# Tracing the interface between a minibinder and 5-formyltetrahydrofolate cyclo-ligase

The target was 5-formyltetrahydrofolate cyclo-ligase, an enzyme of folate metabolism, from Rhodospirillales. Its site was a mostly helical surface where nonpolar side chains lay among histidines and charged residues.

Target sequence: MTADKDSLRSHLRMDRRRAHHFWGGKAALQVQDHVLRHLEKSEDRIVAGYWPIGSEMDPRPLMMTLQDRGEHLALPVVTAIEAPLAFRSFTFADDLQPGLCSTQEPLPGQPFVRPTLLLVPLLGFDKRGFRLGQGGGYYDRTLADLRANGAIQAIGLAYAVQQIDKLPDEAHDQKLDAIVTEEGFIKP

Starting binder, 66 residues: SSSEADVDDPEEARQLRADIEMYFRRTIRRSGATNRRMARDVLRLFRKGQFNIKLAREMLKQAASQ

Backbone model:
Amino acid sequence: MTADKDSLRSHLRMDRRRAHHFWGGKAALQVQDHVLRHLEKSEDRIVAGYWPIGSEMDPRPLMMTLQDRGEHLALPVVTAIEAPLAFRSFTFADDLQPGLCSTQEPLPGQPFVRPTLLLVPLLGFDKRGFRLGQGGGYYDRTLADLRANGAIQAIGLAYAVQQIDKLPDEAHDQKLDAIVTEEGFIKP
Amino acid sequence: SSSEADVDDPEEARQLRADIEMYFRRTIRRSGATNRRMARDVLRLFRKGQFNIKLAREMLKQAASQ
């Protein structure tokens, strides 16, 4: 089972890298448009994005647009190994610092916040809303924690090629509320 | 395509970078531009090497069609 997931991650990473190379720019803008068509403006929304690594779908055009219309942004912070992610307030005028695992994080002077919308990177997804990540389990733990303490909407951002018919899933896996690719908005 | 900006070709990439920087710098300076903040943010990240050149190219194409 674990070896099968590692092999699957390897194949999906290659597919994502190829898609990113050929369509990455246009796809990021298409994802932005699809998300925005399904989101009303909200001054109360705190949107946790991510700083893209490698061939991850780039959420930053969407994040910039949400910031420009008055929504609050956040980025994840790794506070401890195997702990849920925390989130600090972020604007595009802010500097970032390296975090664990080659991520970029807000500076410590930025306050911790609780997001109401989470943009989630992934290697693979299925129509049920399950995702396959890098293997650290951070987003599954984070969604479980946030959902235990209030409402949260989780939207996966991906290339269409990252869809699989049925991912192997475990009892602890958290479903996404939606997945958005360059081809459209998917409600599980 | 008609072989527009091939970002893998070093000379075409250099010209594309110049075009991108010029466009966003002009947008930042234009009074009343609705995308001035976004242009400022993109240009800042682009100059730091922290913004994808193919994405910046698509943003430039969208802006040119308006």

Initially, binder helix 2 lay against target W51, M64, D68 and F92, while helix 3 met target G25, K26, L29 and P61. All structures and binding effects described here were computed, and none was tested experimentally.

Each trial altered the best design so far, called the reference, and was compared with it. Residues belong to the binder unless marked as the target's.

## Trial 1: R37Q/M38S/E58R

R37Q/M38S/E58R gave a much poorer predicted binder. R37 had formed a salt bridge with target D68, M38 had rested on target M64 and T65, and E58 had met target G25 and K26. The variant could not be placed reliably. Losing the bridge and putting arginine near a lysine may both have hurt.

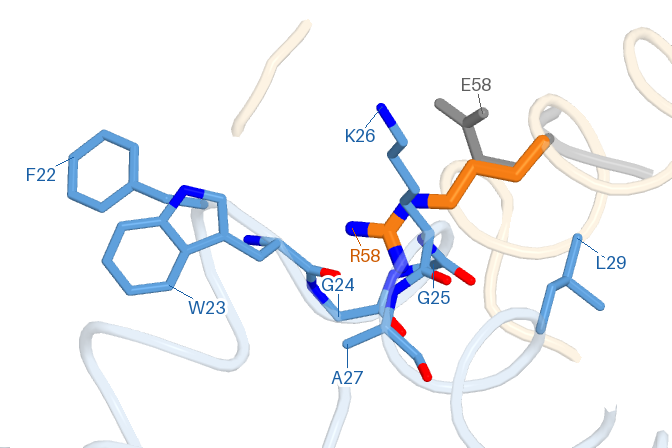
E58R overlaid on the earlier pose near target G25 and K26, with the old side chain gray, the new one orange and target residues blue. These views use one predicted model apiece and draw its polar contacts as dashes; the description keeps to bonds found in a majority of the models.

## Trial 2: F51M

F51M was predicted to be strongly beneficial and became the reference. Both side chains at this loop position only grazed target R60 and M64. Elsewhere, D6, T34 and M59 gained contacts with target H21, D68 and P61, respectively, while D41 and L45 lost some. Flexible methionine may have let the surrounding interface settle differently.

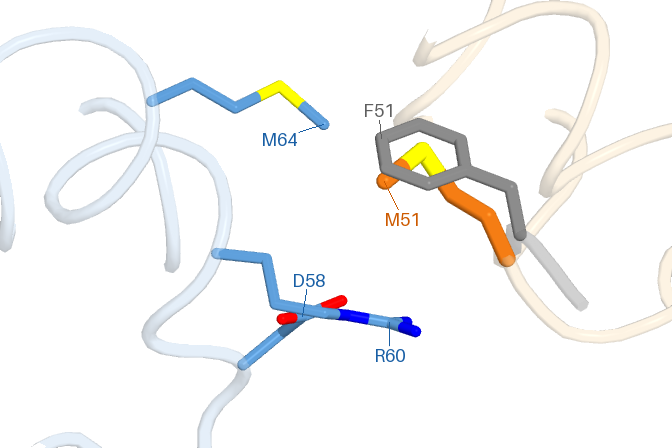
F51M beside target D58, R60 and M64.

## Trial 3: R37Y

R37Y made a far poorer predicted binder. The salt bridge from helix 2 to target D68 disappeared, and the binder adopted another pose, with tyrosine against target L29. The charge pair probably helped set the binder's orientation.

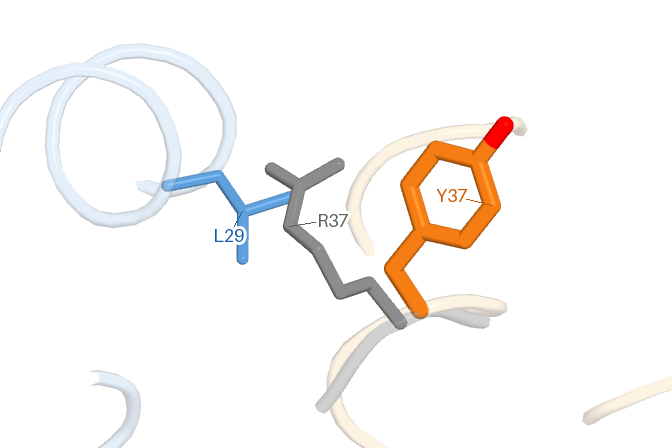
R37Y near target L29, with the old binder overlaid on the new pose.

## Trial 4: Q50D

Q50D was predicted to be deleterious. This loop residue kept its backbone hydrogen bond to target R60. D41 and R44 gained contacts, but R37 lost its salt bridge, and D6 and L55 lost packing against target H21 and A28, respectively. Those losses may have outweighed any benefit of placing an acid near arginine.

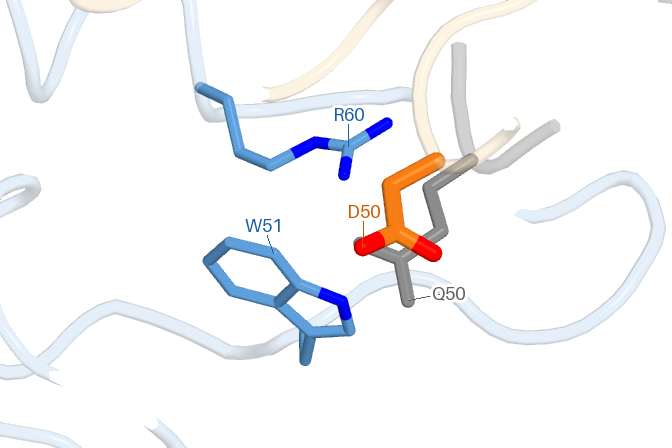
Q50D beside target W51 and R60.

## Trial 5: D41F/Q50S/Q62Y

With D41F/Q50S/Q62Y, the design was a much poorer predicted binder. F41 on helix 2 reached target R60, M64 and F92, and Y62 on helix 3 reached target K26 and L29, both replacing glancing contacts. However, position 50 lost its backbone hydrogen bond, the pose shifted, and V42 and L55 lost packing. The added rings may have displaced more useful contacts.

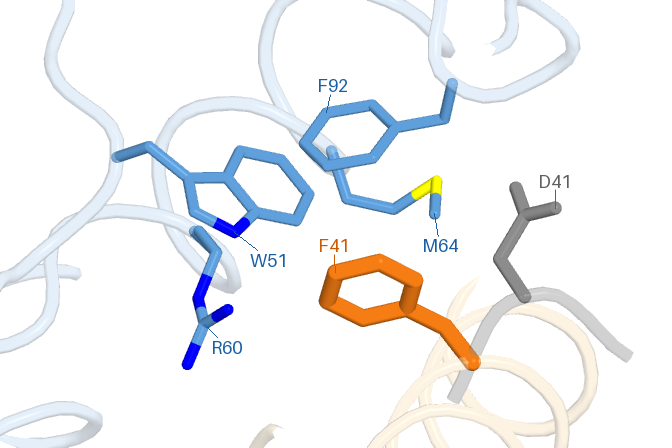
D41F among target R60, M64 and F92.

## Trial 6: T34V/D41L/N52Q

T34V/D41L/N52Q produced a better predicted binder and was carried forward alongside F51M. On helix 2, V34 kept threonine's contact with target D68, while L41 settled against target M64 and F92, a nonpolar patch that aspartate had only brushed. In the loop, the longer Q52 hydrogen-bonded to the backbone of target H20 and G25 and packed against target H20 and G24. Both gains made chemical sense, but no change was tested alone.

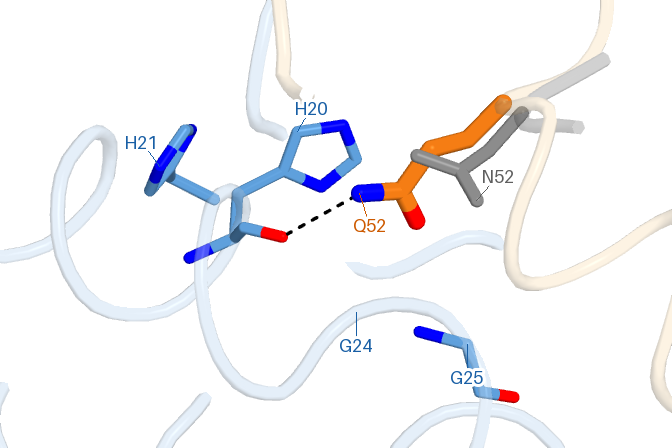
N52Q beside target H20, G24 and G25.

## Trial 7: M38H/L41F/M51F

M38H/L41F/M51F was predicted to be strongly deleterious. H38 on helix 2 gained packing and a hydrogen bond to target D68, F41 retained target M64 and F92, and F51 leaned on target R60. These contacts did not explain the decline, although reversing the favorable F51M change may have contributed.

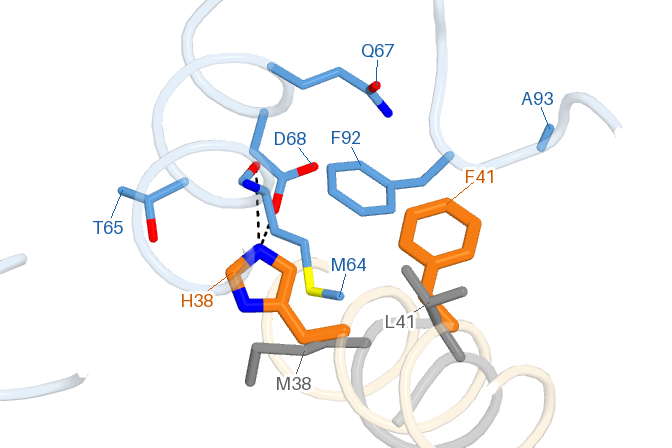
L41F and M38H near target M64, D68 and F92.

## Trial 8: V34F/L41Q/L55H

V34F/L41Q/L55H yielded a far poorer predicted binder, with no dependable pose. L55 on helix 3 had nestled among target G25, A28, L29, D58 and P61. Making both interface leucines more polar plausibly spoiled their packing, though the larger ring near target D68 could also have mattered.

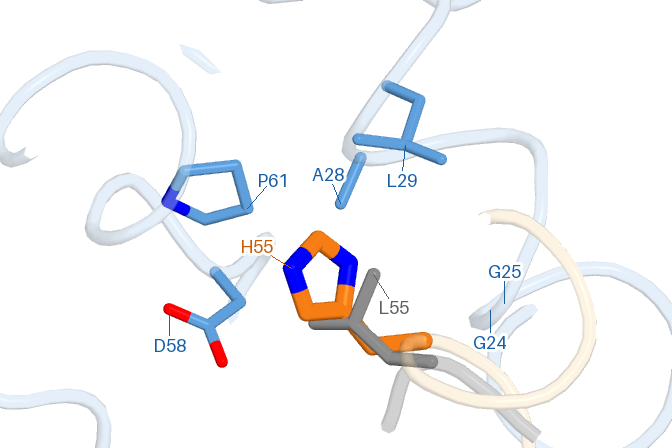
L55H overlaid on the earlier pose among target G25, A28, L29, D58 and P61.

## Trial 9: V42A

V42A alone was predicted to be strongly deleterious. Valine on helix 2 had packed against target M64, whereas alanine made no lasting contact. D6 and Q52 also lost hydrogen bonds, despite new packing by L45 and E58. Valine's extra bulk probably helped seat the helix.

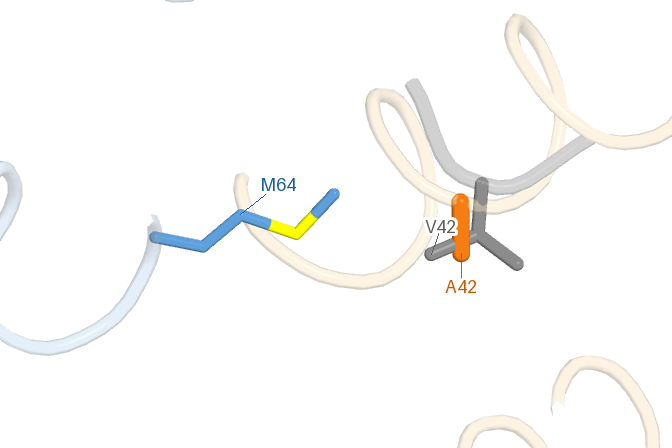
V42A beside target M64.

## Trial 10: L41F/Q52N/M59V

The L41F/Q52N/M59V variant was a much poorer predicted binder. Its placement was too uncertain to assign contacts. Shorter side chains may have cost Q52's hydrogen bonds to the target backbone and M59's reach to target P61, while phenylalanine added bulk near target M64 and F92.

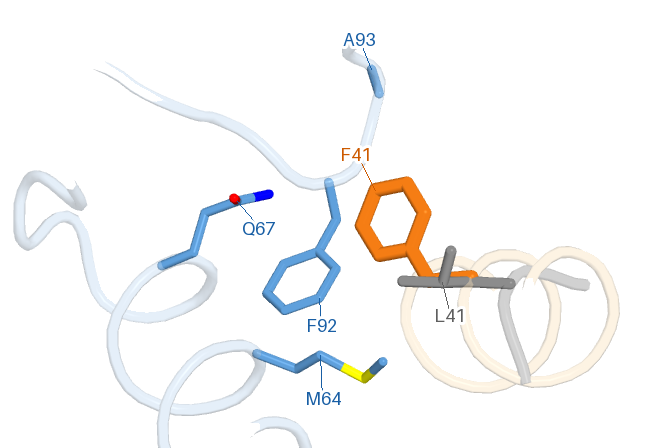
L41F near target M64 and F92.

## Trial 11: S2A/E21R/R57H

S2A/E21R/R57H was predicted to be neutral and was not kept. These positions, in the opening loop, helix 1 and helix 3, made no steady target contact before or after. Q52 lost its hydrogen bond to target G25, suggesting that this particular bond was dispensable.

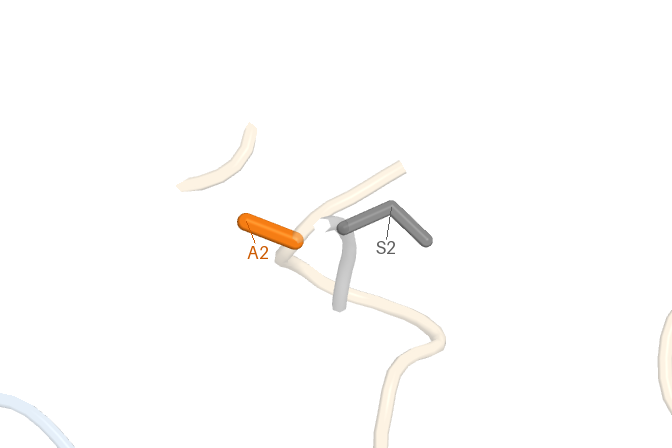
S2A, with no target residue close enough to draw.

## Trial 12: M22R/S31G/L43Y

M22R/S31G/L43Y left predicted binding about the same, so the reference stood. Neither the old nor the new residues, in helix 1, a loop and helix 2, consistently touched the target. V34 lost its contact with target D68 at little apparent cost.

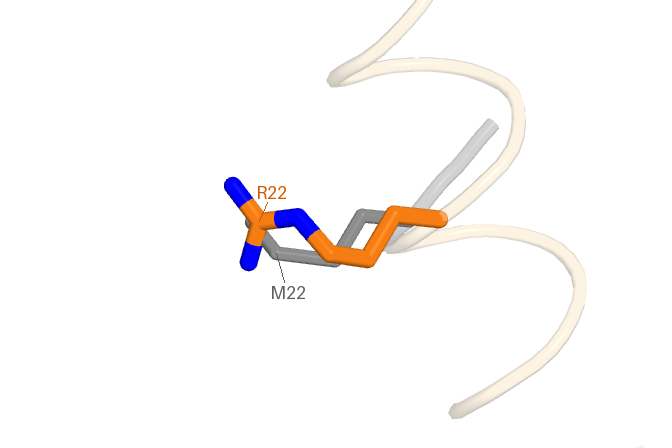
M22R, with no target residue within drawing range.

## Trial 13: D8N/V42P/K54N

D8N/V42P/K54N was predicted to be severely deleterious, and no reliable pose emerged. D8 had skimmed target H21, K54 had hydrogen-bonded to that residue's backbone, and V42 had met target M64. Proline lacks the backbone NH that helices use for hydrogen bonding, so distortion of helix 2 was one plausible cause.

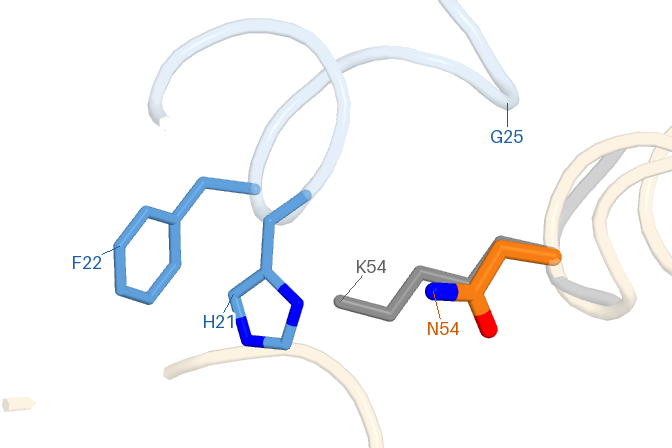
K54N near target H21, F22 and G25.

## Trial 14: R57H

On its own, R57H was predicted to be neutral and was not retained. Neither residue at this helix 3 position engaged the target, consistent with trial 11.

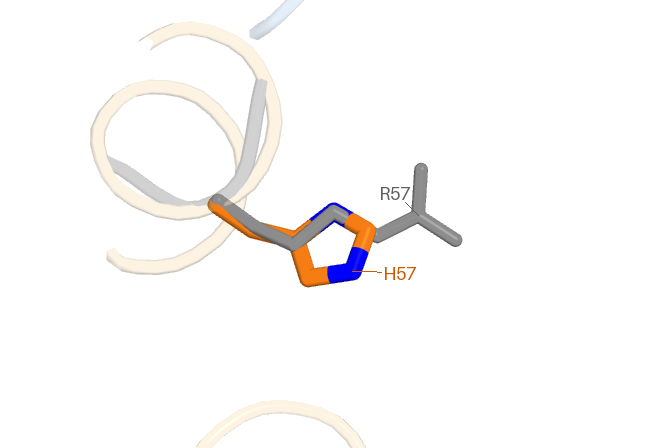
R57H, with no target residue near enough to show.

## Trial 15: L45V/L55I/E58L

L45V/L55I/E58L resulted in a far poorer predicted binder. L45 had rested on target W51, and E58 on target K26. In the variant's different pose, their replacements made only faint contacts, and position 55 moved from the patch around target L29 to target W51 and F92. Valine and isoleucine branch closer to the backbone than leucine, which may have impaired the original fit.

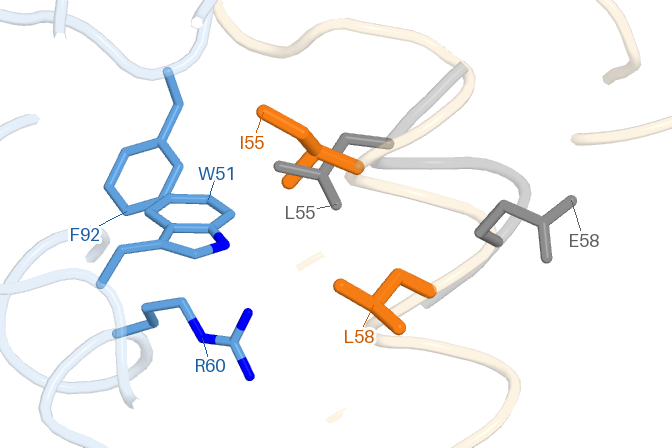
L55I and E58L near target W51, R60 and F92, with the old binder overlaid on the new pose.

## Trial 16: K54R

K54R gave a comparable predicted binder, leaving the reference unchanged. Arginine on helix 3 only brushed target H21 and G25, giving up lysine's hydrogen bond to the backbone of target H21. That bond appeared inessential, at least with the positive charge preserved.

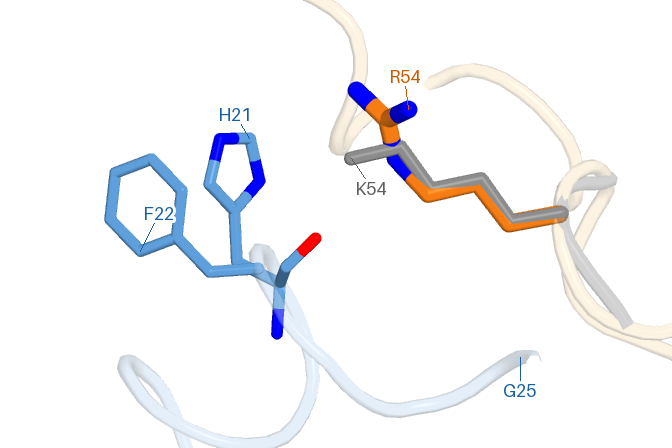
K54R beside target H21, F22 and G25.

## Trial 17: S2A

S2A by itself was predicted to be neutral and was not adopted. Near the binder's N terminus, neither serine nor alanine held a target contact.

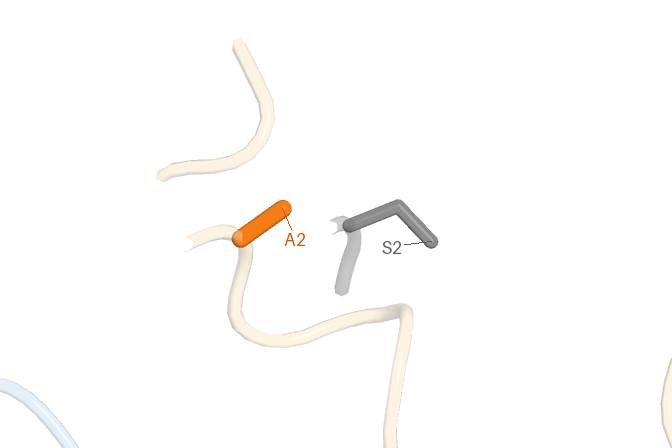
S2A, with no target residue close enough to appear.

## Trial 18: L55Y

L55Y was predicted to be strongly deleterious. The binder changed pose, with tyrosine packing against target W51, F92, D94 and L96 and hydrogen-bonding to the backbone of the last two. The larger, more polar ring probably fitted poorly where leucine had sat, between target A28, L29 and P61.

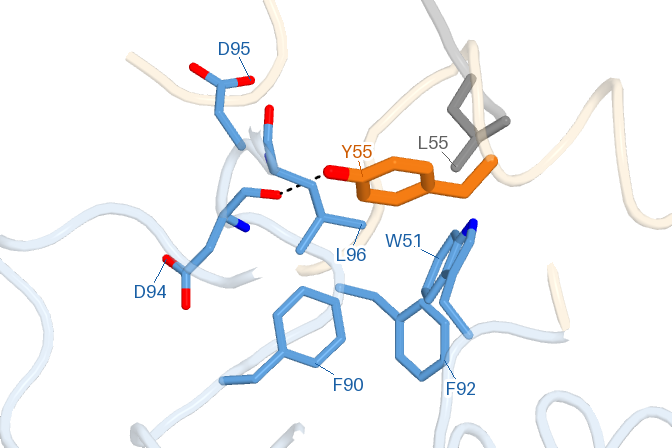
L55Y near target W51, F92, D94 and L96, with the old binder overlaid on the new pose.

## The final design

The best design came from trial 6 and carried T34V/D41L/F51M/N52Q. It was a much better predicted binder than the start, with a confidently modeled interface.

Final sequence: SSSEADVDDPEEARQLRADIEMYFRRTIRRSGAVNRRMARLVLRLFRKGQMQIKLAREMLKQAASQ

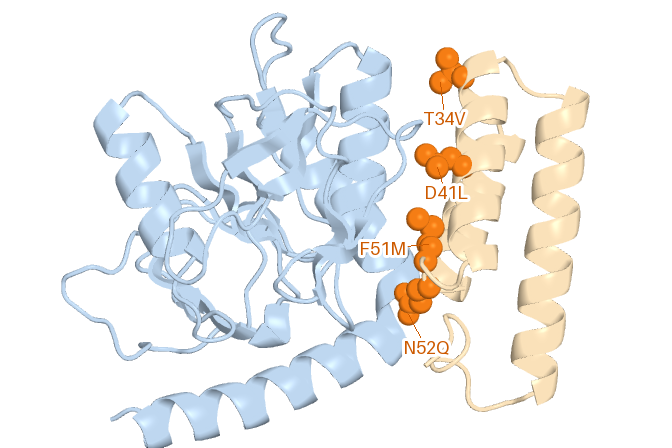
The final complex, with the target pale blue, the binder pale orange and side chains differing from the start as orange spheres.

## What this target wants from a binder

The predictions favored aliphatic side chains of well-matched size. Single changes gave the clearest support for valine at 42 against target M64, leucine at 55 among target A28, L29 and P61, and methionine over phenylalanine at 51. They also supported arginine at 37, paired with target D68.

Evidence from combined changes was less direct. It favored leucine at 41 on target M64 and F92, leucine at 45 on target W51, methionine at 59 on target P61, glutamate at 58 beside target K26, and glutamine at 52 reaching the target backbone.

Positions away from the interface tolerated the changes tried. The predictions argued against shrinking V42, removing the charge at 37, placing aspartate at 50, or putting an aromatic ring at 55. Phenylalanine at 41 and proline at 42 appeared only in much poorer predicted binders, though always with other changes. New contacts did not pay off when they came with a displaced pose.